# Side-chain changes in a minibinder against a Flavobacteriaceae hexapeptide transferase family protein

Target sequence: MVIGVLFQKKVEILTGITLPYSTQIGEGLYIGHHSGIIVNANAVIGSNCNISQGVTIGVSGRGDQRGVPIIGNRVYIGVNAVIAGRITVGDAAVIAANSLVTRNVDSHTTVMGVPAVQVSDNDSRDYI

Starting minibinder, 81 residues: SEEEELDRLLDAARRLIAEAEASPEGRRIRLQKNPYYDDGGRRVSREEFLRIFGGKNARINELAFLSRYLMRLYAEIERRR

In silico complex, binder last:
Amino acid sequence: MVIGVLFQKKVEILTGITLPYSTQIGEGLYIGHHSGIIVNANAVIGSNCNISQGVTIGVSGRGDQRGVPIIGNRVYIGVNAVIAGRITVGDAAVIAANSLVTRNVDSHTTVMGVPAVQVSDNDSRDYI
Amino acid sequence: SEEEELDRLLDAARRLIAEAEASPEGRRIRLQKNPYYDDGGRRVSREEFLRIFGGKNARINELAFLSRYLMRLYAEIERRR
């Protein structure tokens, strides 16, 4: 265990990717660009997602509203996006670069902005 | 260079995984490894993955997942002791 912790810490420093071993992650996750990626241990990420650099998937909320995101399959998460709180991101959603996502995201939609809002029904097909 | 450091860490990860998998506890563990996929969601070889996505970023992706797998393997070995 100690050897594993030291090795993982070296890898995190070199790559800039914090991806805890306890995070539930489906097959096929691709990190499109490295550095500045932080994923909370309790988050869930589905299959065939793509995450760009600077992405944070984290805890938010107070009291019984506190939580971490559950992210579906085939989700594209653009550079520097923040997805936080007790929310779900539906399958094939697109999270535009620099977006702050603090509310549920419907499947097969694109959200954008701070705070993020739906801007189209375009899905991740062209990104994944 | 950075690519040389990445390759050394990848080799170290593979060696540590092989040693852990060969241990008495490790031989009984069935943890799922992350397969390699192309941009269309098809399973591909490691060599094809590197060709499609470039050497450095593909190495960084692989290293992140191997180090994660190693930690999961060590945690499961510890649980069984």

The site comprised a target helix, spanning I3 to T15, and the loops that followed it. Binder helices 1 and 4 lay against the target helix, with helix 4 also reaching the loops. A binder loop met target E27, and helix 3 met target Y30.

All structures and binding outcomes were computed, not measured. Each variant was made from, and compared with, the best design so far, called the reference.

## 1. Y74→F

Binder Y74, in helix 4, rested against target M1 and G4. The variant was predicted to bind about as well as the reference and was not kept. Phenylalanine preserved both contacts, suggesting that the hydroxyl contributed little.

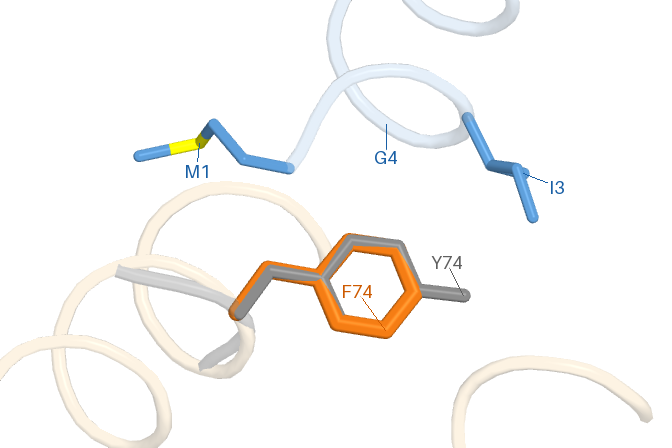
Y74→F beside target M1, I3 and G4, with the old side chain gray, the new one orange and target residues blue. Only one of the repeated predictions is pictured each time, with dashes for its possible hydrogen bonds; the description keeps to bonds found in a majority of the models.

## 2. A64→V

Binder A64, in helix 4, only grazed target V11 and I17. Valine gave a far better predicted binder, which became the reference. It settled against target I17, while binder Y74 gained contact with target I3. The two added methyl groups probably filled a hydrophobic gap that alanine had left open.

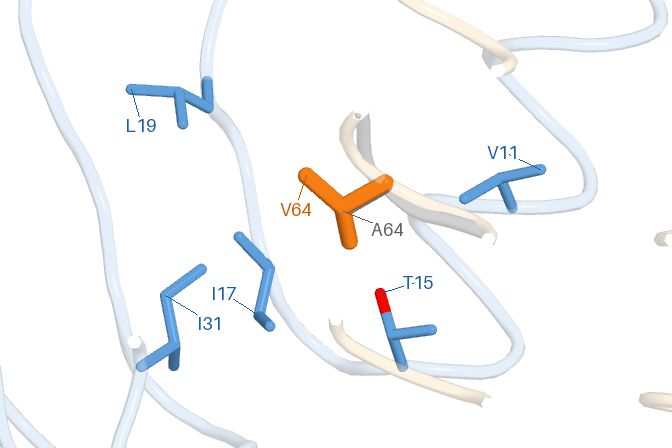
A64→V among target V11, T15, I17, L19 and I31.

## 3. Y37→V

Y37, in the binder loop, hydrogen-bonded to target E27 and lay against both it and G28. Carrying valine, the binder was expected to attach about as firmly, and the reference stood. Only the contact with target G28 survived, so the hydrogen bond appeared dispensable.

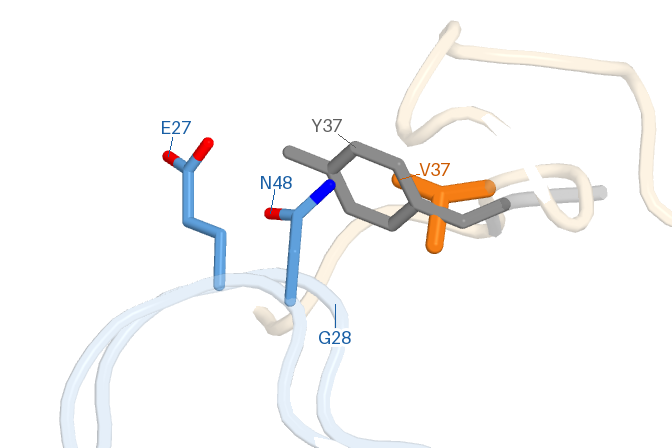
Y37→V near target E27, G28 and N48.

## 4. L63→I

Binder L63, in helix 4, touched target F7 and V11. The change roughly tied with the reference on predicted binding and was set aside. Isoleucine reached the same residues, and this hydrophobic patch seemed to accept either isomer.

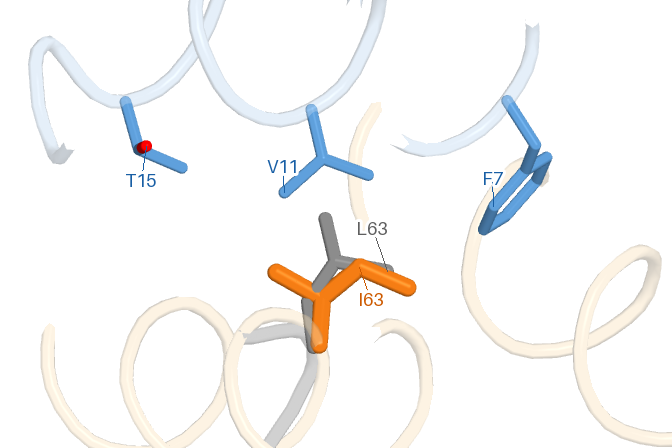
L63→I beside target F7, V11 and T15.

## 5. D39→R

D39, in the binder loop, made only glancing contact with target I128. The variant was predicted to bind more tightly and became the reference. Arginine merely brushed target N48 and I128. Elsewhere, binder L16 gained target F7, while binder K56 and Y74 lost target H34 and I3, respectively. These contacts did not explain the gain, although removing a negative charge from the loop facing target E27 may have helped.

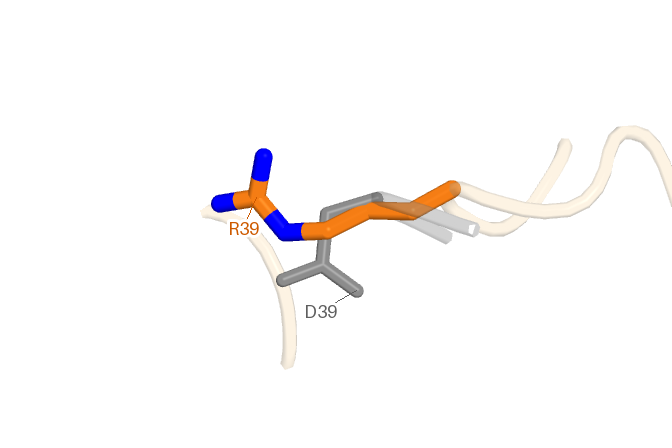
D39→R, with no target residue close enough to be drawn.

## 6. Y37→H

Binder Y37 lay over target E27 and G28, hydrogen-bonding to the glutamate. With histidine, the modelled hold was essentially unchanged, and tyrosine stayed. The smaller polar ring reproduced these contacts, which probably accounted for the tie, although binder R68 lost hydrogen bonds to the backbone of target L19 and Y21.

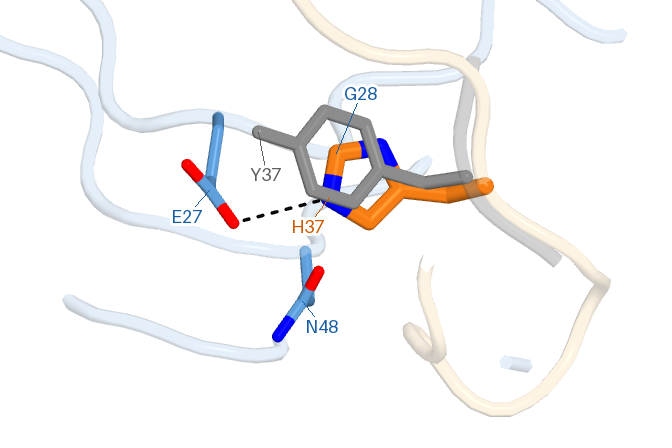
Y37→H near target E27, G28 and N48.

## 7. E5→Y

Binder E5, in helix 1, leaned on target L14. The variant bound about equally well in the prediction and was not retained. Tyrosine also met target L14, but binder L6 and L9 lost it, and binder L16 lost target F7. The ring may simply have substituted for its neighbours' packing.

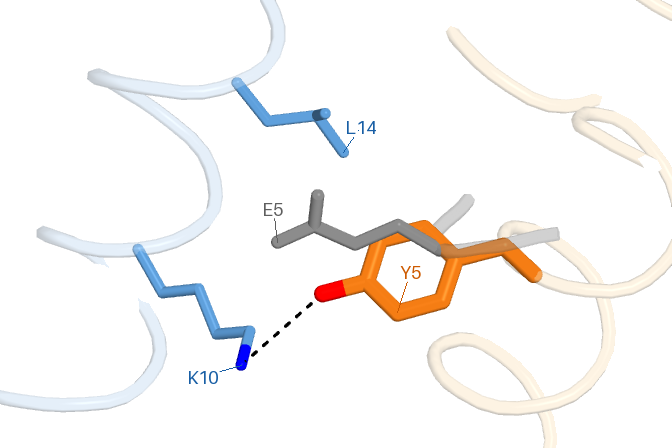
E5→Y beside target K10 and L14.

## 8. L9→Y + S67→F + R68→V

Binder L9, in helix 1, touched target F7, K10 and L14. In helix 4, S67 met target F7 and V11, while R68 hydrogen-bonded to the backbone of target L19, P20, Y21 and T23 and lay against L19, Y21 and I25.

The combination gave a far poorer predicted binder and was discarded. Y9 kept the leucine's partners, F67 met target F7 and Q8, and V68 retained only packing against target Y21. Binder M71 also lost target M1 and V5. Valine's side chain cannot donate hydrogen bonds to backbone carbonyls, so losing the arginine was a plausible cause. Crowding by F67 was another, and no variant separated them.

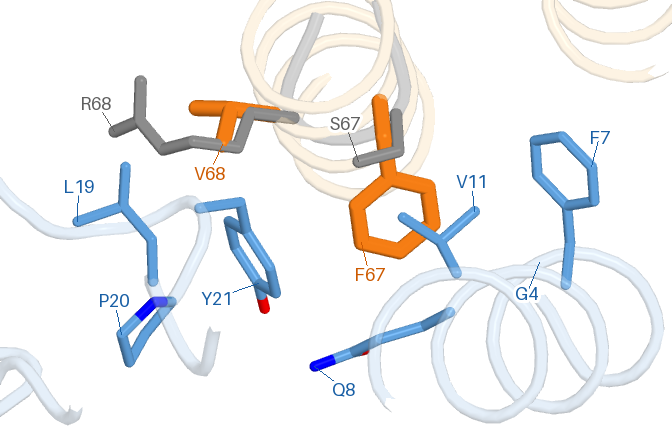
R68→V and S67→F among target F7, Q8, V11, L19, P20 and Y21.

## 9. M71→N

Binder M71, in helix 4, contacted target M1, G4, V5, Q8 and Y21. Carrying asparagine, the binder was predicted to attach with similar firmness, leaving the reference in place. N71 touched target G4 and Y21 and hydrogen-bonded to the G4 backbone, while binder E78 reached target M1. These additions may have offset the lost hydrophobic packing.

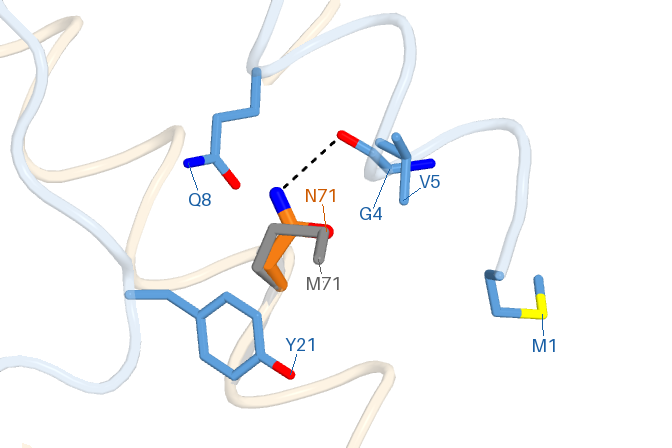
M71→N among target M1, G4, V5, Q8 and Y21.

## 10. L6→I + A12→E + F53→R

In binder helix 1, L6 touched target L14 and A12 grazed target F7. In helix 3, F53 rested on target Y30. Against the reference, the combination won on predicted binding, and all three changes were carried forward.

I6 now only skimmed target L14, whereas E12 lay against target F7 and formed a salt bridge with target K10. R53 stayed on target Y30 and added a hydrogen bond to it through its own backbone. Binder L70 and Y74 gained target F7 and I3, respectively. The new polar contacts may have helped, but no single change could be credited.

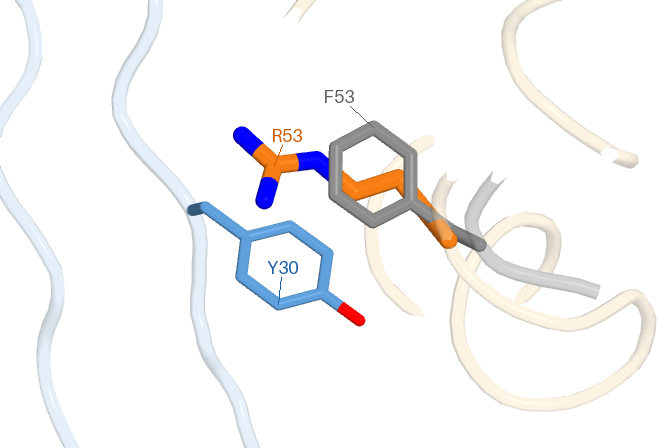
F53→R beside target Y30.

## 11. G41→Q

G41, in the binder loop, scarcely reached target N48. With glutamine, the computed hold was weaker, and glycine was retained. Q41 contacted target N48, R74 and I128, and further contacts appeared elsewhere, but binder R39 lost a backbone hydrogen bond to target N48 and binder Q32 lost packing against target E27. Glycine may have permitted a loop shape that a larger residue strained.

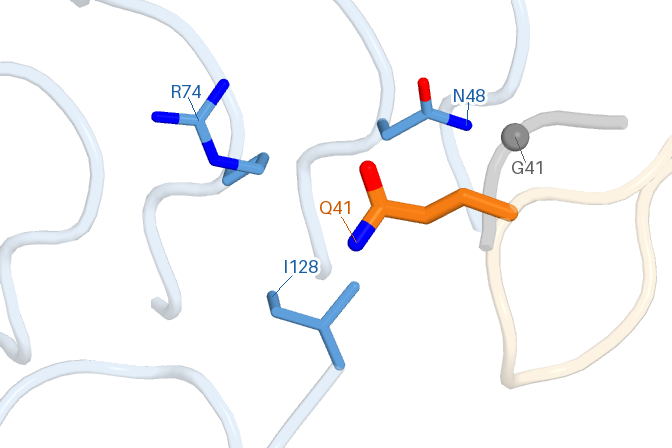
G41→Q near target N48, R74 and I128.

## 12. A75→K

Binder A75, in helix 4, touched target Y21. The variant was predicted to bind much as the reference did and was not adopted. Lysine kept that contact and added target M1, perhaps too peripherally to matter.

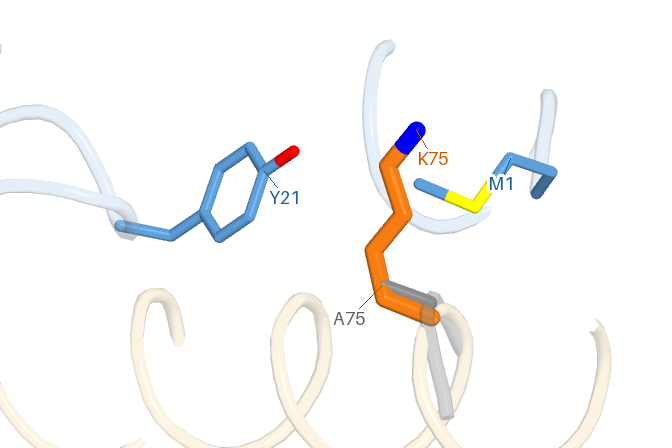
A75→K beside target M1 and Y21.

## 13. Y37→E

Binder Y37 still hydrogen-bonded to target E27 and covered both it and G28. Glutamate gave a far poorer predicted binder and was rejected. E37 hydrogen-bonded to the backbone of target G28 but sat against target E27, while binder R53 and N61 lost interactions with target Y30. Since valine and histidine had been tolerated, repulsion between carboxylates was a likelier cause than loss of the ring.

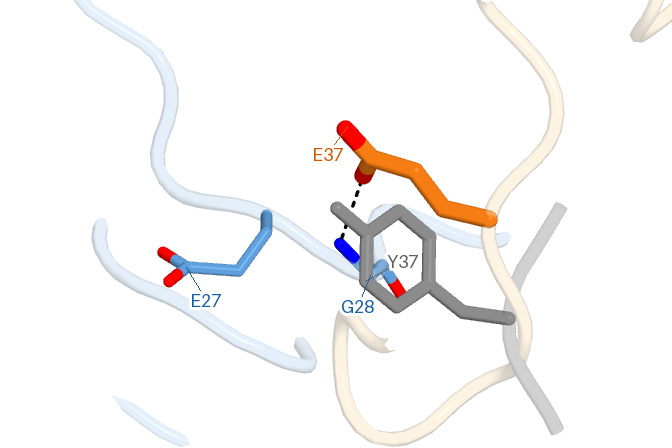
Y37→E beside target E27 and G28.

## 14. N61→Q

Binder N61, in helix 4, lay against target Y30 and I31 and hydrogen-bonded to the I31 backbone. Carrying glutamine, the binder was expected to attach less firmly, so asparagine stayed. Q61 bonded to the backbone of target L29 and I31 but left Y30. Binder R39 and R53 also lost their backbone hydrogen bonds to the target. The extra methylene may have displaced these neighbouring contacts.

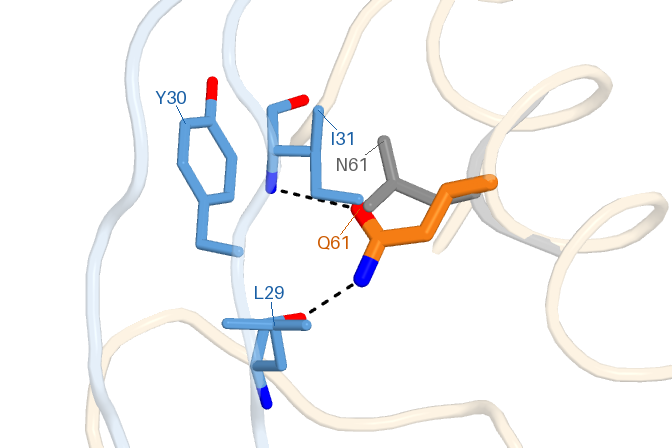
N61→Q near target L29, Y30 and I31.

## 15. E12→D

Binder E12, in helix 1, touched target F7 and paired with target K10. Aspartate roughly tied with the reference on predicted binding and was not kept. The shorter side chain lost the salt bridge and only brushed target F7, suggesting that neither interaction was essential.

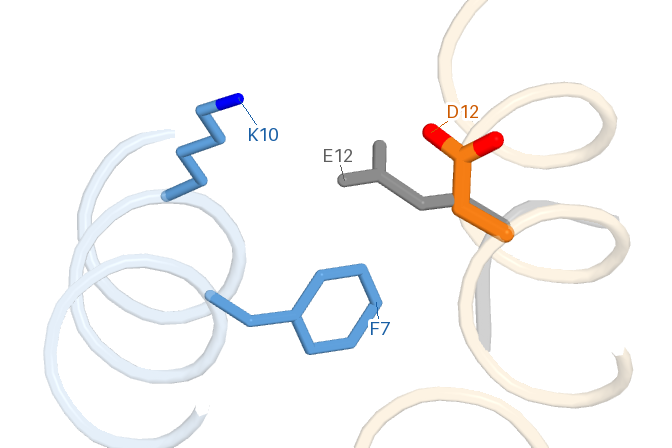
E12→D beside target F7 and K10.

## 16. G40→S + R53→Y + M71→N

G40, in the binder loop, grazed target N48. Binder R53 rested on and hydrogen-bonded to target Y30, and binder M71 met target M1, G4, V5, Q8 and Y21. The variant was predicted to bind about as tightly as the reference, which stood.

S40 remained marginal, Y53 kept both interactions with target Y30, and N71 again bonded to the backbone of target G4. The hydrogen bond from position 53 used the binder's main chain, which probably let it survive the exchange.

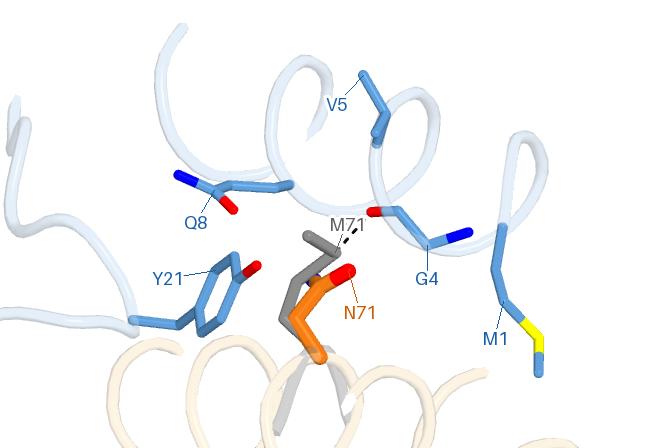
M71→N in the combined variant, among target M1, G4, V5, Q8 and Y21.

## 17. E12→D + D38→N + R39→G

Binder E12 engaged target F7 and K10. In the binder loop, D38 skimmed target N48, while R39 touched target I128 and bonded through its backbone to target N48. The variant's modelled hold was weaker, and it was dropped.

D12 lost the salt bridge, N38 made no lasting contact, and G39 only grazed target I128. Because E12→D alone had been neutral, the loop changes were the likelier cause, consistent with the earlier gain from arginine at position 39.

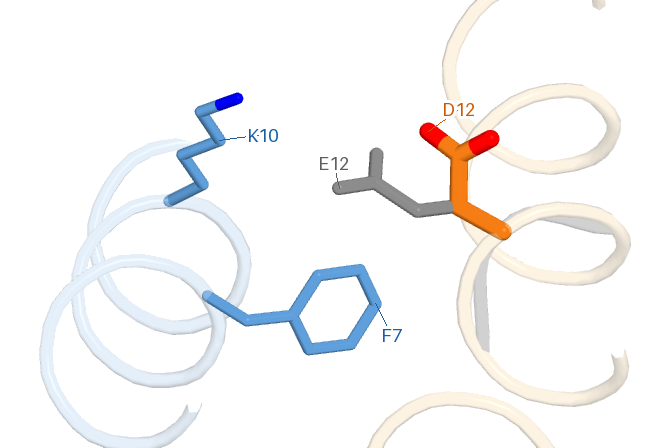
E12→D in the combined variant, beside target F7 and K10.

## 18. M71→N

Binder M71 still contacted target M1, G4, V5, Q8 and Y21. On this reference too, the variant was predicted to bind about the same, and methionine remained. N71 touched target G4 and Y21 and hydrogen-bonded to target Q8 and the G4 backbone, apparently an even exchange of packing for polar contacts.

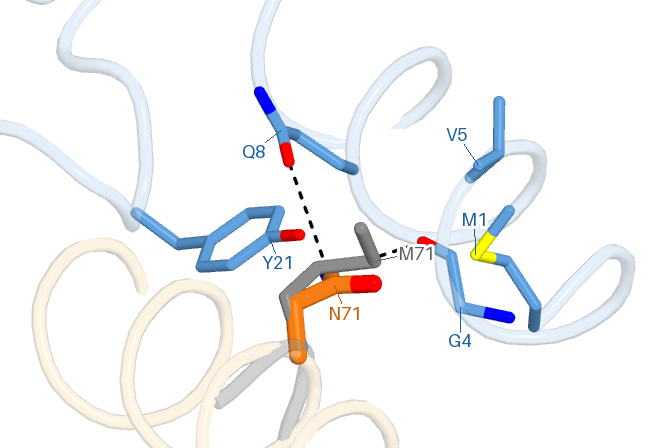
M71→N beside target M1, G4, V5, Q8 and Y21.

## The best design and what the target favored

Variant 10 ranked highest, carrying L6→I + A12→E + D39→R + F53→R + A64→V. It was predicted to bind far better than the start, with a confidently modelled interface.

Final sequence: SEEEEIDRLLDEARRLIAEAEASPEGRRIRLQKNPYYDRGGRRVSREEFLRIRGGKNARINELVFLSRYLMRLYAEIERRR

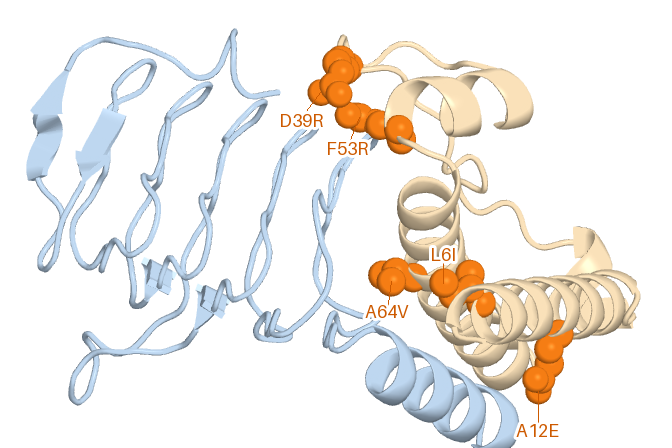
The final complex, with the target pale blue, the binder pale orange and side chains that differ from the start as orange spheres.

Binder helix 4 carried much of the interface. There the predictions most clearly favored valine over alanine at position 64, against target I17. They also favored asparagine at 61, beside target Y30 and I31, and retaining the small S67 together with R68, which bonded to the target backbone. In the binder loop, they preferred arginine at 39, glycine at 41 and an uncharged residue at 37. Binder I6, E12 and R53 were favored as a group.

Binder positions 5, 63, 71, 74 and 75 tolerated the alternatives tried. The predictions argued against placing an acid opposite target E27, lengthening the amide at 61, putting glutamine at 41, or combining bulky rings at 9 and 67 with the loss of R68.